The target is an ABM domain-containing protein from the leotiomyceta fungi, possibly a single domain of it, and the binder is a helical minibinder of 86 residues. All structures and effects described here are model predictions, untested by experiment.

Target sequence: MYIISPLSQCTSVDKSEEFLSHLKEIAATTHANEPNCYAYAWFRSAGDNATVPSHWLRGFEVYASIEANQVEHRASSEYKAFRTAVSERHLLERPSDLRFWYPSGIGFLAKEKGDVFQRGEEGGKVQYLVTDEFVVRSGAKEEVYSQLRAVAGVAEDAADVLTFWVQDRYGKNGSSDGGGGVYEVYVLIRCSKREAFETFWKQIQTAWDQISQLVEDRRRTNWVESGIGFLSR

Starting binder: MTRQEKQLKRIKKLRSYIKELREMLSGNKTVSDEEKKEIIKEIKEFIKEVKEFIKSSDSDDEEEREGDEFLEDLLIEIENILDGEF

A model of the two together, with the target as the first chain:
């Protein structure tokens, strides 16, 4: 399973809208024709996010194999048109992040099959997403993961928490005294609305405070659904 | 084989080695000291092979470069595991 979460640093609001117009076409053909793509979803910067410009986008993509991503996903005319537009119209300030993430075995990406993003038709609610990335201190993995499993259980029982999924990778020790690597953790949280996230966050605050004492380089960024993509089939 | 096919095979093989090393570190896979030595030697030889594969590229193709960036990131990850834990 290959997980990528591109950070697309579009150069302006207009360029971000052009980028999303291509992703709408890509997401539709991906959902219809690419069974080896398990998730393909795109998010807009949230209005309450001090660290992410309003014209930046984030993707979340899950593939069964590297061929599903590098061959099958790239084969569509929609994807080729998108790549041409990105290049010729300079939609991005820099290349996207191409790091692979691994499923940790903790949490869930979707509670239901056929979890497809929908824009509200009649004053609809906008799903709220949080990405929380951090480095686990040397020797702290089991305690951090124990707390993450407990939080995932709370998220499973909470009707308005739609995603709580923990990914990891082995990274370089950036701020510990050791020369070895440590686990980098990426948590994707999705709620039916921002107020639901705020309620959930208060409920897990004690556990998250304990996690925070055992991690370094923590970065939380806030997003809203774009109405483009899916998280389960 | 095309360069892309060789690239994808190398990505898969690096991912397989990283998974094996992570299983050994978590205690989910137990190997003898002799087996560990052989596995690490094999991985180090393959790392050299992947580095030479990236260096041999003369392509301006953006998609080929993106695939090589995946390889470079995987090399960083596997070297961090080897240098820190083995």
């Amino acid at each position: 399973m290959y997980i990528i979460s591109p950070l697309s640093q579009c150069t302006s609001v207009d360029k971000s809208e052009e980028f999303l117009s291509h992703l709408k076409e890509i997401a539709a053909t991906t959902h219809a024709n690419e069974p080896n793509c398990y998730a393909y979803a795109w998010f807009r910067s949230a209005g309450d996010n001090a660290t992410v410009p309003s014209h930046w986008l984030r993707g979340f993509e899950v593939y069964a194999s590297i061929e599903a991503n590098q061959v099958e996903h790239r084969a569509s005319s929609e994807y080729k048109a998108f790549r041409t537009a990105v290049s010729e119209r300079h939609l991005l300030e820099r290349p996207s992040d191409l790091r692979f993430w691994y499923p940790s075995g903790i949490g869930f990406l979707a509670k239901e099959k056929g979890d497809v993003f929908q824009r509200g038709e009649e004053g609809g609610k906008v799903q709220y997403l949080v990405t929380d990335e951090f480095v686990v201190r040397s020797g702290a993995k089991e305690e951090v993961y124990s707390q993450l499993r407990a939080v995932a259980g709370v998220a499973e029982d909470a009707a308005d928490v739609l995603t709580f999924w923990v990914q990891d990778r082995y990274g370089k020790n950036g701020s510990s005294d050791g020369g070895g690597g440590v686990y980098e953790v990426y948590v994707l949280i999705r709620c039916s609305k921002r107020e639901a996230f705020e309620t959930f966050w208060k409920q897990i605050q004690t556990a998250w405070d304990q996690i925070s004492q055992l991690v370094e380089d923590r970065r939380r960024t806030n997003w809203v659904e774009s109405g483009i993509g899916f998280l389960s089939r | 084989m095309t360069r892309q096919e060789k690239q994808l095979k190398r990505i898969k093989k690096l991912r397989s080695y990283i998974k094996e090393l992570r299983e050994m570190l978590s205690g989910n896979k137990t190997v003898s000291d002799e087996e560990k030595k052989e596995i690490i030697k094999e991985i180090k030889e393959f790392i050299k092979e992947v580095k030479e594969f990236i260096k041999s590229s003369d392509s301006d193709d953006e998609e080929e470069r993106e695939g090589d960036e995946f390889l470079e990131d995987l090399l960083i990850e596997i070297e961090n595991i080897l240098d820190g834990e083995f």

The site runs from a helical stretch of the target (I66, E67, Q70, R74, R83), across L98, F100 and Y102, to D168, R169 and the loop containing Y170. At the start, the binder's first helix lies against I66 and Y102, while its third spans the site from R83 to Y170. Mutations always refer to the binder.

## Candidate 1: R15Q, L74M, G84A

The R15Q, L74M, G84A variant is predicted to bind more tightly than the starting design. Glutamine 15 gives up arginine's hydrogen bond to the backbone of target M1 and settles against I66 and Y102. M74 loses leucine's steady contact with target F100, and A84 grazes V182. Nearby, binder N80 gains hydrogen bonds to the backbone of target Y170 and K172. No single mutation can be credited from this comparison; all three pass into the current lead.

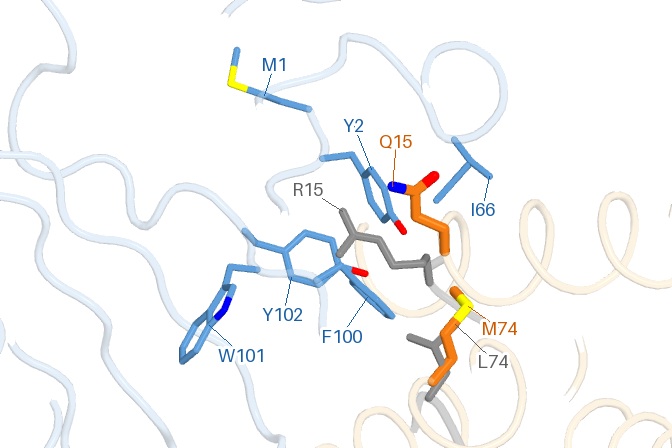
R15Q and L74M near target I66, F100 and Y102, with old side chains gray, new ones orange and target residues blue. Here and below, any dashes link polar atoms that lie close in one sampled model; some don't hold up in repeat predictions, and the text doesn't count them.

## Candidate 2: N80S

Following N80S, the target is expected to be bound worse than by the current lead. Serine still hydrogen-bonds to the target backbone, but at G171 and V182 in place of Y170 and K172, and binder E77 loses its hold on target Y170. The shorter side chain may engage the loop in a less favorable position.

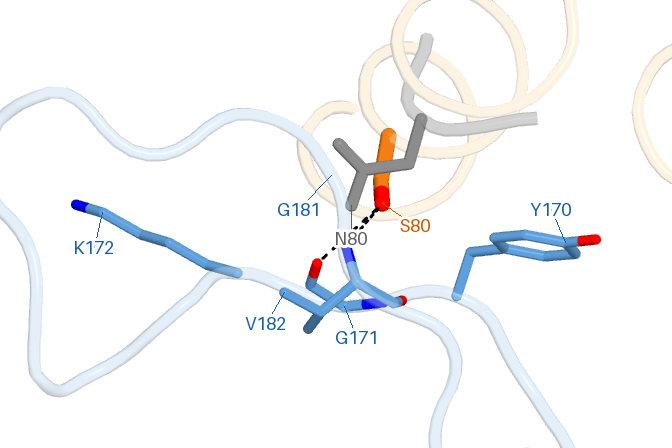
N80S beside target Y170, G171, K172 and V182.

## Candidate 3: R22M

The R22M variant's affinity is estimated to be far lower than that of the current lead. Arginine lies against target Y102 and forms a salt bridge with D168; methionine does neither and touches Y170. Binder E77 also loses its contacts with that tyrosine. Leaving the target's aspartate without its positive partner is a likely cost.

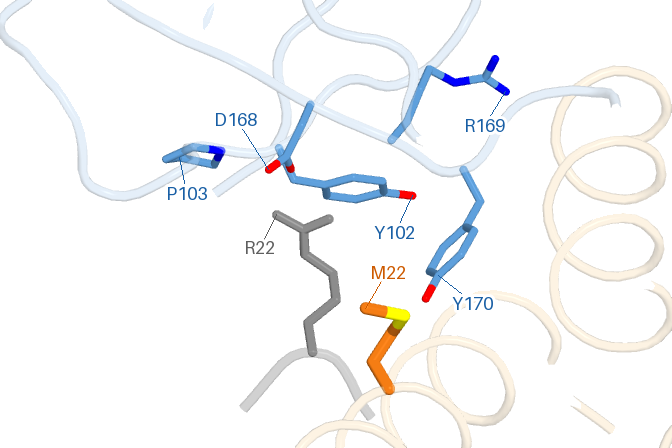
R22M with target Y102, D168 and Y170.

## Candidate 4: Q15I, N80F, I81F

The complex with the Q15I, N80F, I81F variant is predicted to be much weaker than with the current lead. The binder cannot be placed reliably, so there are no new contacts to read. Phenylalanine cannot reproduce N80's side-chain hydrogen bonding, and adjacent rings might crowd target Y170, but that is conjecture.

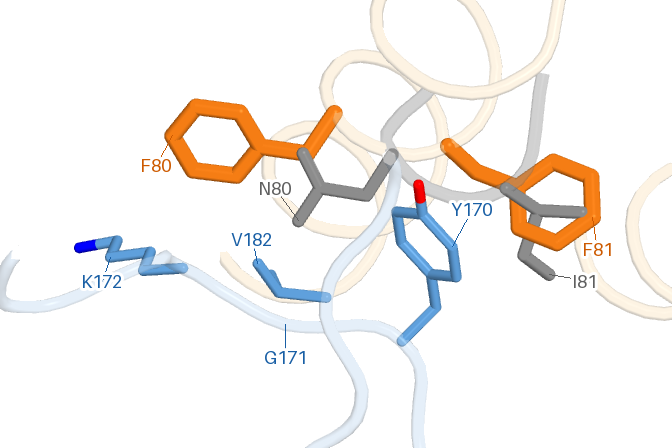
N80F and I81F with target Y170, G171, K172 and V182.

## Candidate 5: I11M

With I11M, the target is expected to be bound better than by the current lead. Methionine keeps the contact with target I66 and also reaches Q70, while binder F70 regains target L98. A longer, unbranched side chain probably fits this helical surface more fully. I11M is carried forward.

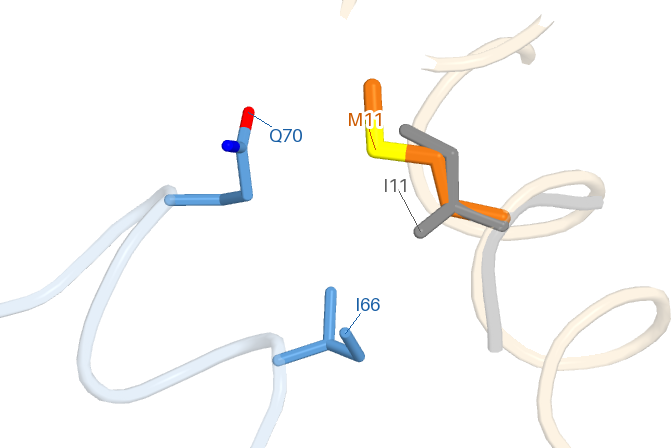
I11M beside target I66 and Q70.

## Candidate 6: L8M

The L8M variant's estimated affinity is lower than the current lead's. Leucine touches target E67, whereas methionine spreads over I66, E67, Q70 and V71. The contacts do not explain the loss, and covering more surface evidently guarantees nothing.

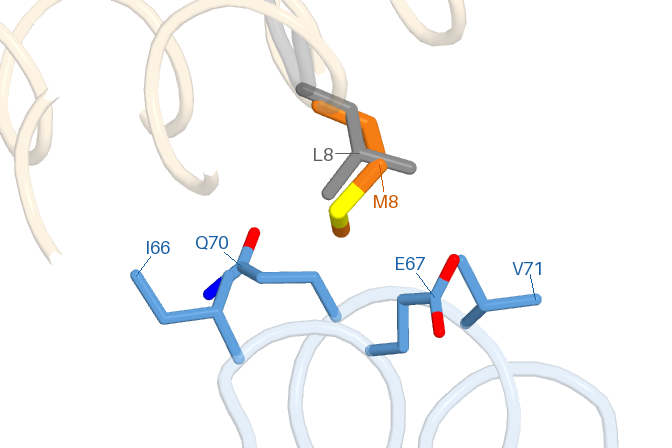
L8M with target I66, E67, Q70 and V71.

## Candidate 7: I18Y, R22H, E62K

The I18Y, R22H, E62K variant is modelled as binding far less tightly than the current lead. Y18 gains a hydrogen bond to the backbone of target Y170, but H22 leaves Y102 and D168 for Y183, K62 loses the salt bridge to target R83, and the binder shifts. Losing R22 is a plausible cause, given candidate 3, though the effects cannot be separated.

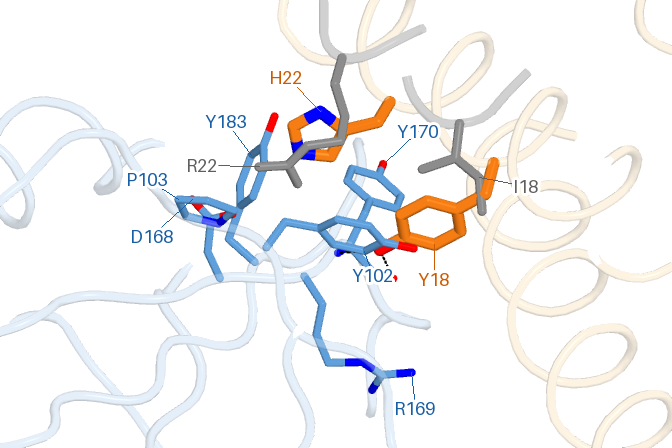
R22H and I18Y among target Y102, D168, Y170 and Y183.

## Candidate 8: L25V, F70R, E77K

After L25V, F70R and E77K, predicted binding is much worse than for the current lead. R70 hydrogen-bonds to target N69 and Q70, but gives up L98 and brings a positive charge close to R74. K77 loses the hydrogen bonds to target Y102 and Y170, and V25 makes no lasting contact. The binder moves, breaking the bridge from its R22 to target D168. Added positive charge probably suits this arginine-rich surface poorly.

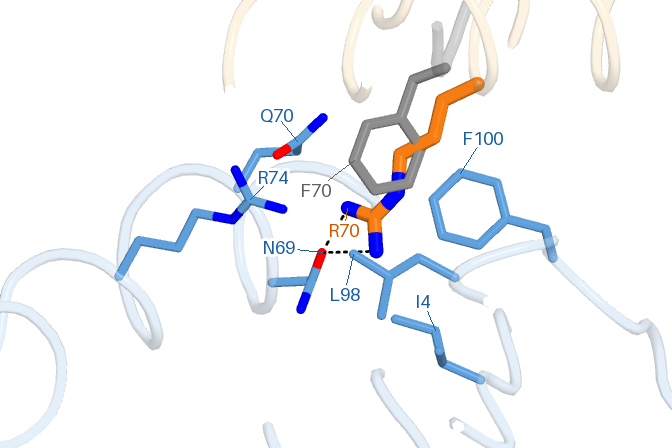
F70R with target N69, Q70, R74, L98 and F100.

## Candidate 9: N80I

The affinity of the N80I variant is computed to be lower than that of the current lead. Isoleucine rests against target Y170, G171, K172 and V182, but asparagine's hydrogen bonds to the loop backbone are gone, as is the one from binder E77. Taken with N80S, this suggests that the loop needs a polar group with the amide's reach.

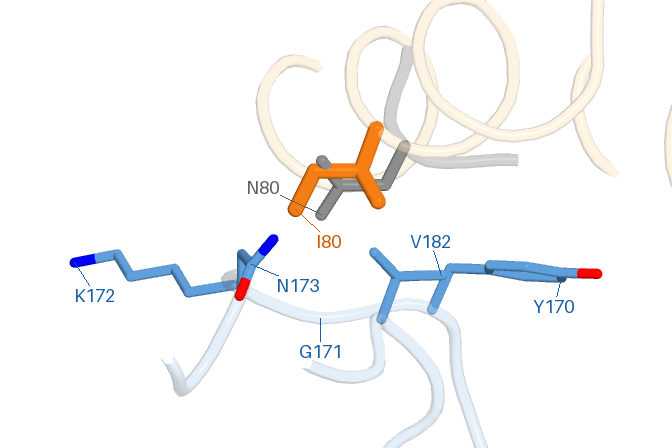
N80I against target Y170, G171, K172 and V182.

## Candidate 10: R22M

R22M, now in the presence of M11, gives a complex predicted to be far weaker than the current lead's. Methionine trades target Y102 and D168 for Y170 and Y183. The binder is displaced, and its E77 and N80 both lose their hydrogen bonds to the target's Y170 backbone. R22 thus seems to help position the third helix as well.

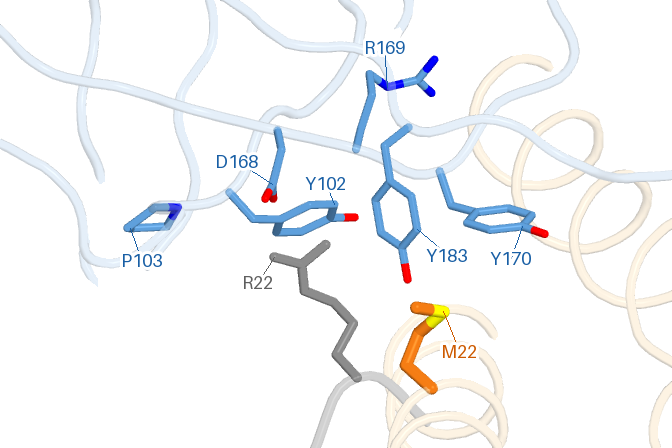
R22M with target Y102, D168, Y170 and Y183.

## Candidate 11: K12L, E62K, D73I

Following K12L, E62K and D73I, the target is expected to be bound far worse than by the current lead. L12 still touches target E67 but cannot pair with its charge, and K62 swaps a salt bridge to target R83 for a hydrogen bond to S87. I73 adds contact with target L98. The lost charge pairs may outweigh that gain, though no mutation is isolated.

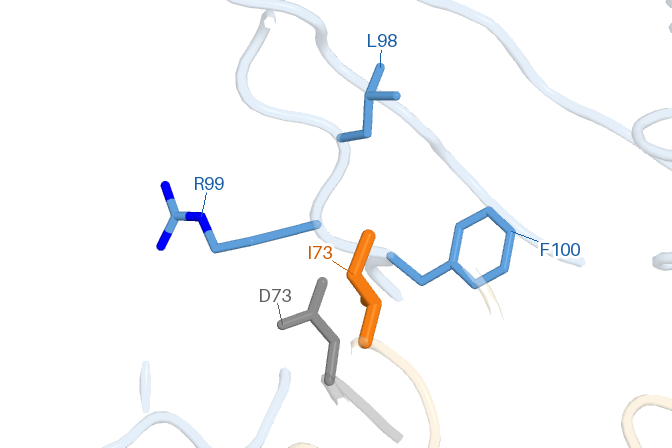
D73I beside target L98, R99 and F100.

## Candidate 12: F70N

The F70N variant's affinity is estimated to fall below the current lead's. Phenylalanine spans target Q70, L98 and F100, whereas asparagine reaches only F100. A small polar side chain presumably leaves this largely hydrophobic patch poorly covered.

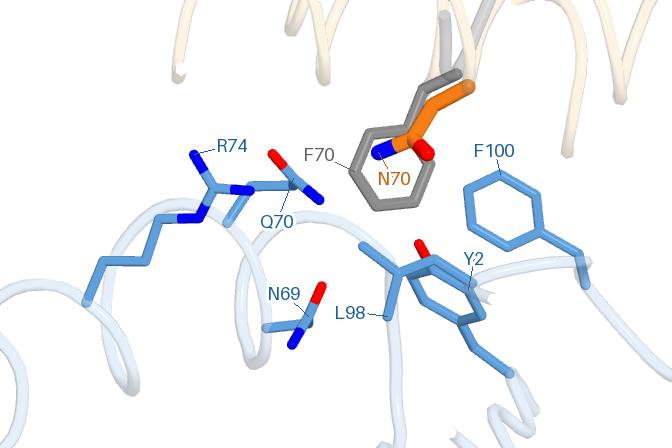
F70N with target Q70, L98 and F100.

## Candidate 13: L8W, E77I, I81L

The L8W, E77I, I81L variant is predicted to bind much less tightly than the current lead. W8 extends over target E67, Q70 and V71, and L81 stays on Y170. I77 retains only target R169, losing the hydrogen bonds to Y102 and the Y170 backbone. That loss is a reasonable suspect, but enlarging position 8 was also unfavorable in candidate 6.

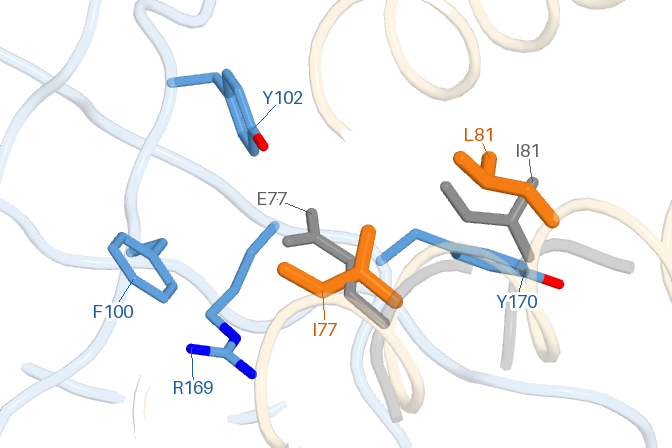
E77I and I81L near target Y102, R169 and Y170.

## Candidate 14: E77N

With E77N, the target is expected to be bound better than by the current lead. Asparagine keeps the hydrogen bonds to target Y102 and the Y170 backbone, so the negative charge appears dispensable. Binder R22 gains a hydrogen bond to the backbone of target P103, and binder D73 a salt bridge to R169, although binder E62 loses its bridge to R83. The shorter, neutral amide may let its neighbors seat better. E77N joins the current lead.

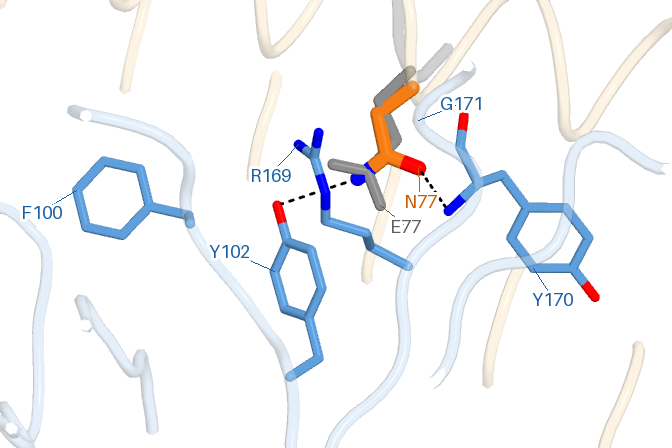
E77N with target Y102, R169 and Y170.

## Candidate 15: L25V

The L25V variant's estimated affinity is close to that of the current lead. Leucine only brushes target Y170, and valine is similarly marginal against K141 and Y170, as befits a position at the rim. L25 stays.

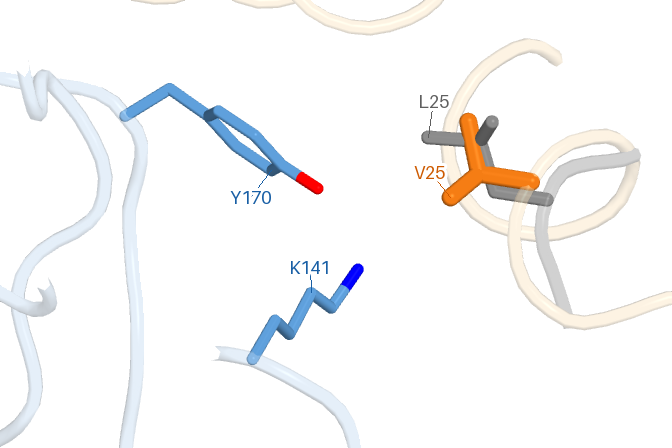
L25V near target K141 and Y170.

## Candidate 16: Q4R, K44R, I81L

The Q4R, K44R, I81L variant is modelled as binding about as tightly as the current lead. R4 gains hydrogen bonds to target Q70 but sits near the like charge of R74. Position 44, on the second helix, remains out of contact, and L81 meets target Y170 as isoleucine does. None is kept, but I81L now looks an unlikely cause of the loss in candidate 13.

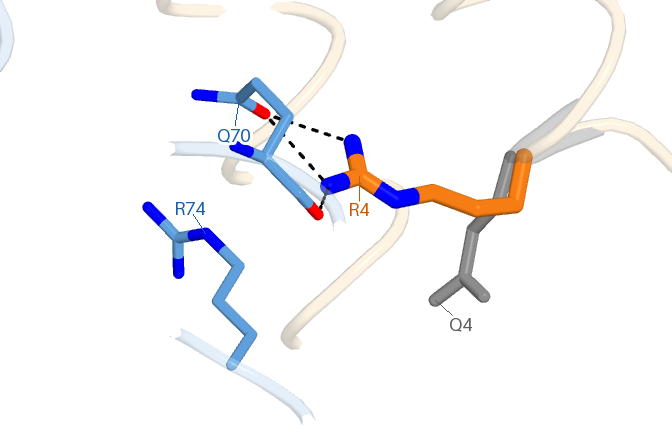
Q4R beside target Q70 and R74.

## Candidate 17: Q15R

After the reversion Q15R, predicted binding is worse than for the current lead. Arginine recovers its hydrogen bond to the backbone of target M1, but loses glutamine's contact with I66 and hydrogen bond to Y102. Glutamine seems the better fit between those residues, which suggests that it contributed in candidate 1. Q15 stays.

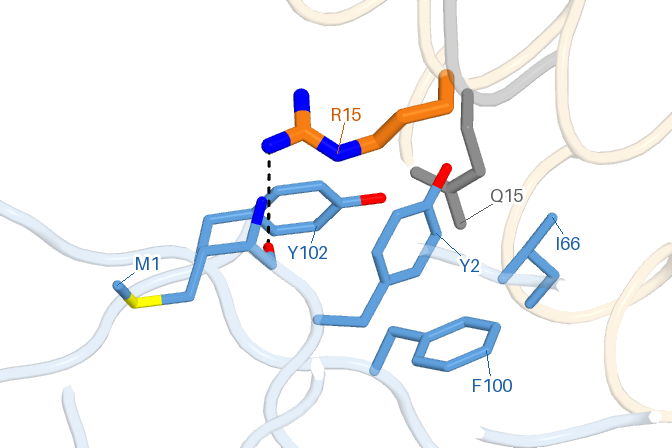
Q15R among target M1, Y2, I66 and Y102.

## Candidate 18: Q4R

For Q4R alone, affinity is estimated to be close to the current lead's. Where glutamine has no stable partner, arginine again hydrogen-bonds to target Q70, and repulsion from target R74 may cancel the benefit. The mutation is not kept.

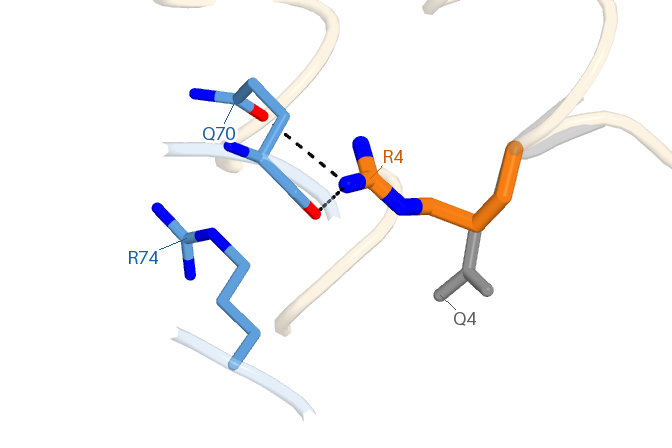
Q4R with target Q70 and R74.

## The final design and what the target favors

The best design is candidate 14, which carries I11M, R15Q, L74M, E77N and G84A. It is predicted to bind far better than the start, with a confidently modelled interface.

Final binder: MTRQEKQLKRMKKLQSYIKELREMLSGNKTVSDEEKKEIIKEIKEFIKEVKEFIKSSDSDDEEEREGDEFLEDMLINIENILDAEF

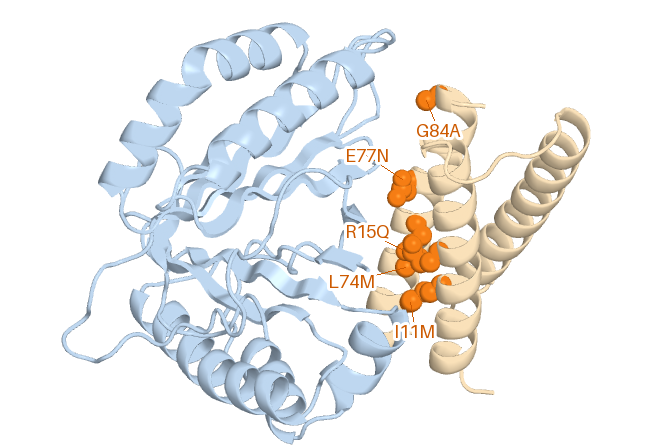
The final complex, with the target pale blue, the binder pale orange and side chains that differ from the start as orange spheres.

The predictions favor well-placed polar groups around target Y102 and the Y170 loop. On the binder, that means arginine at 22 to pair with target D168, glutamine at 15 and asparagine at 77 to hydrogen-bond to Y102, and the asparagines at 77 and 80 to hold the loop backbone. Alongside them, the predictions favor methionine at 11 against target Q70 and phenylalanine at 70 over L98 and F100. An aliphatic residue at 81 lies on target Y170. Binder K12, E66 and D73 supply salt bridges to target E67, R74 and R83, and R169 respectively, though none is tested alone.

The changes to avoid, on these predictions, are hydrophobic replacements at binder positions 22 and 80, serine at 80, a small polar residue at 70, arginine at 15 and methionine at 8. Positive charge at 62, 70 or 77 and a hydrophobic residue at 77 also look unfavorable, but appear only in combinations. The substitutions tried at 4, 25 and 44 seem to matter little. On this surface, extra nonpolar contact does not appear to repay the loss of a well-placed hydrogen bond or charge pair.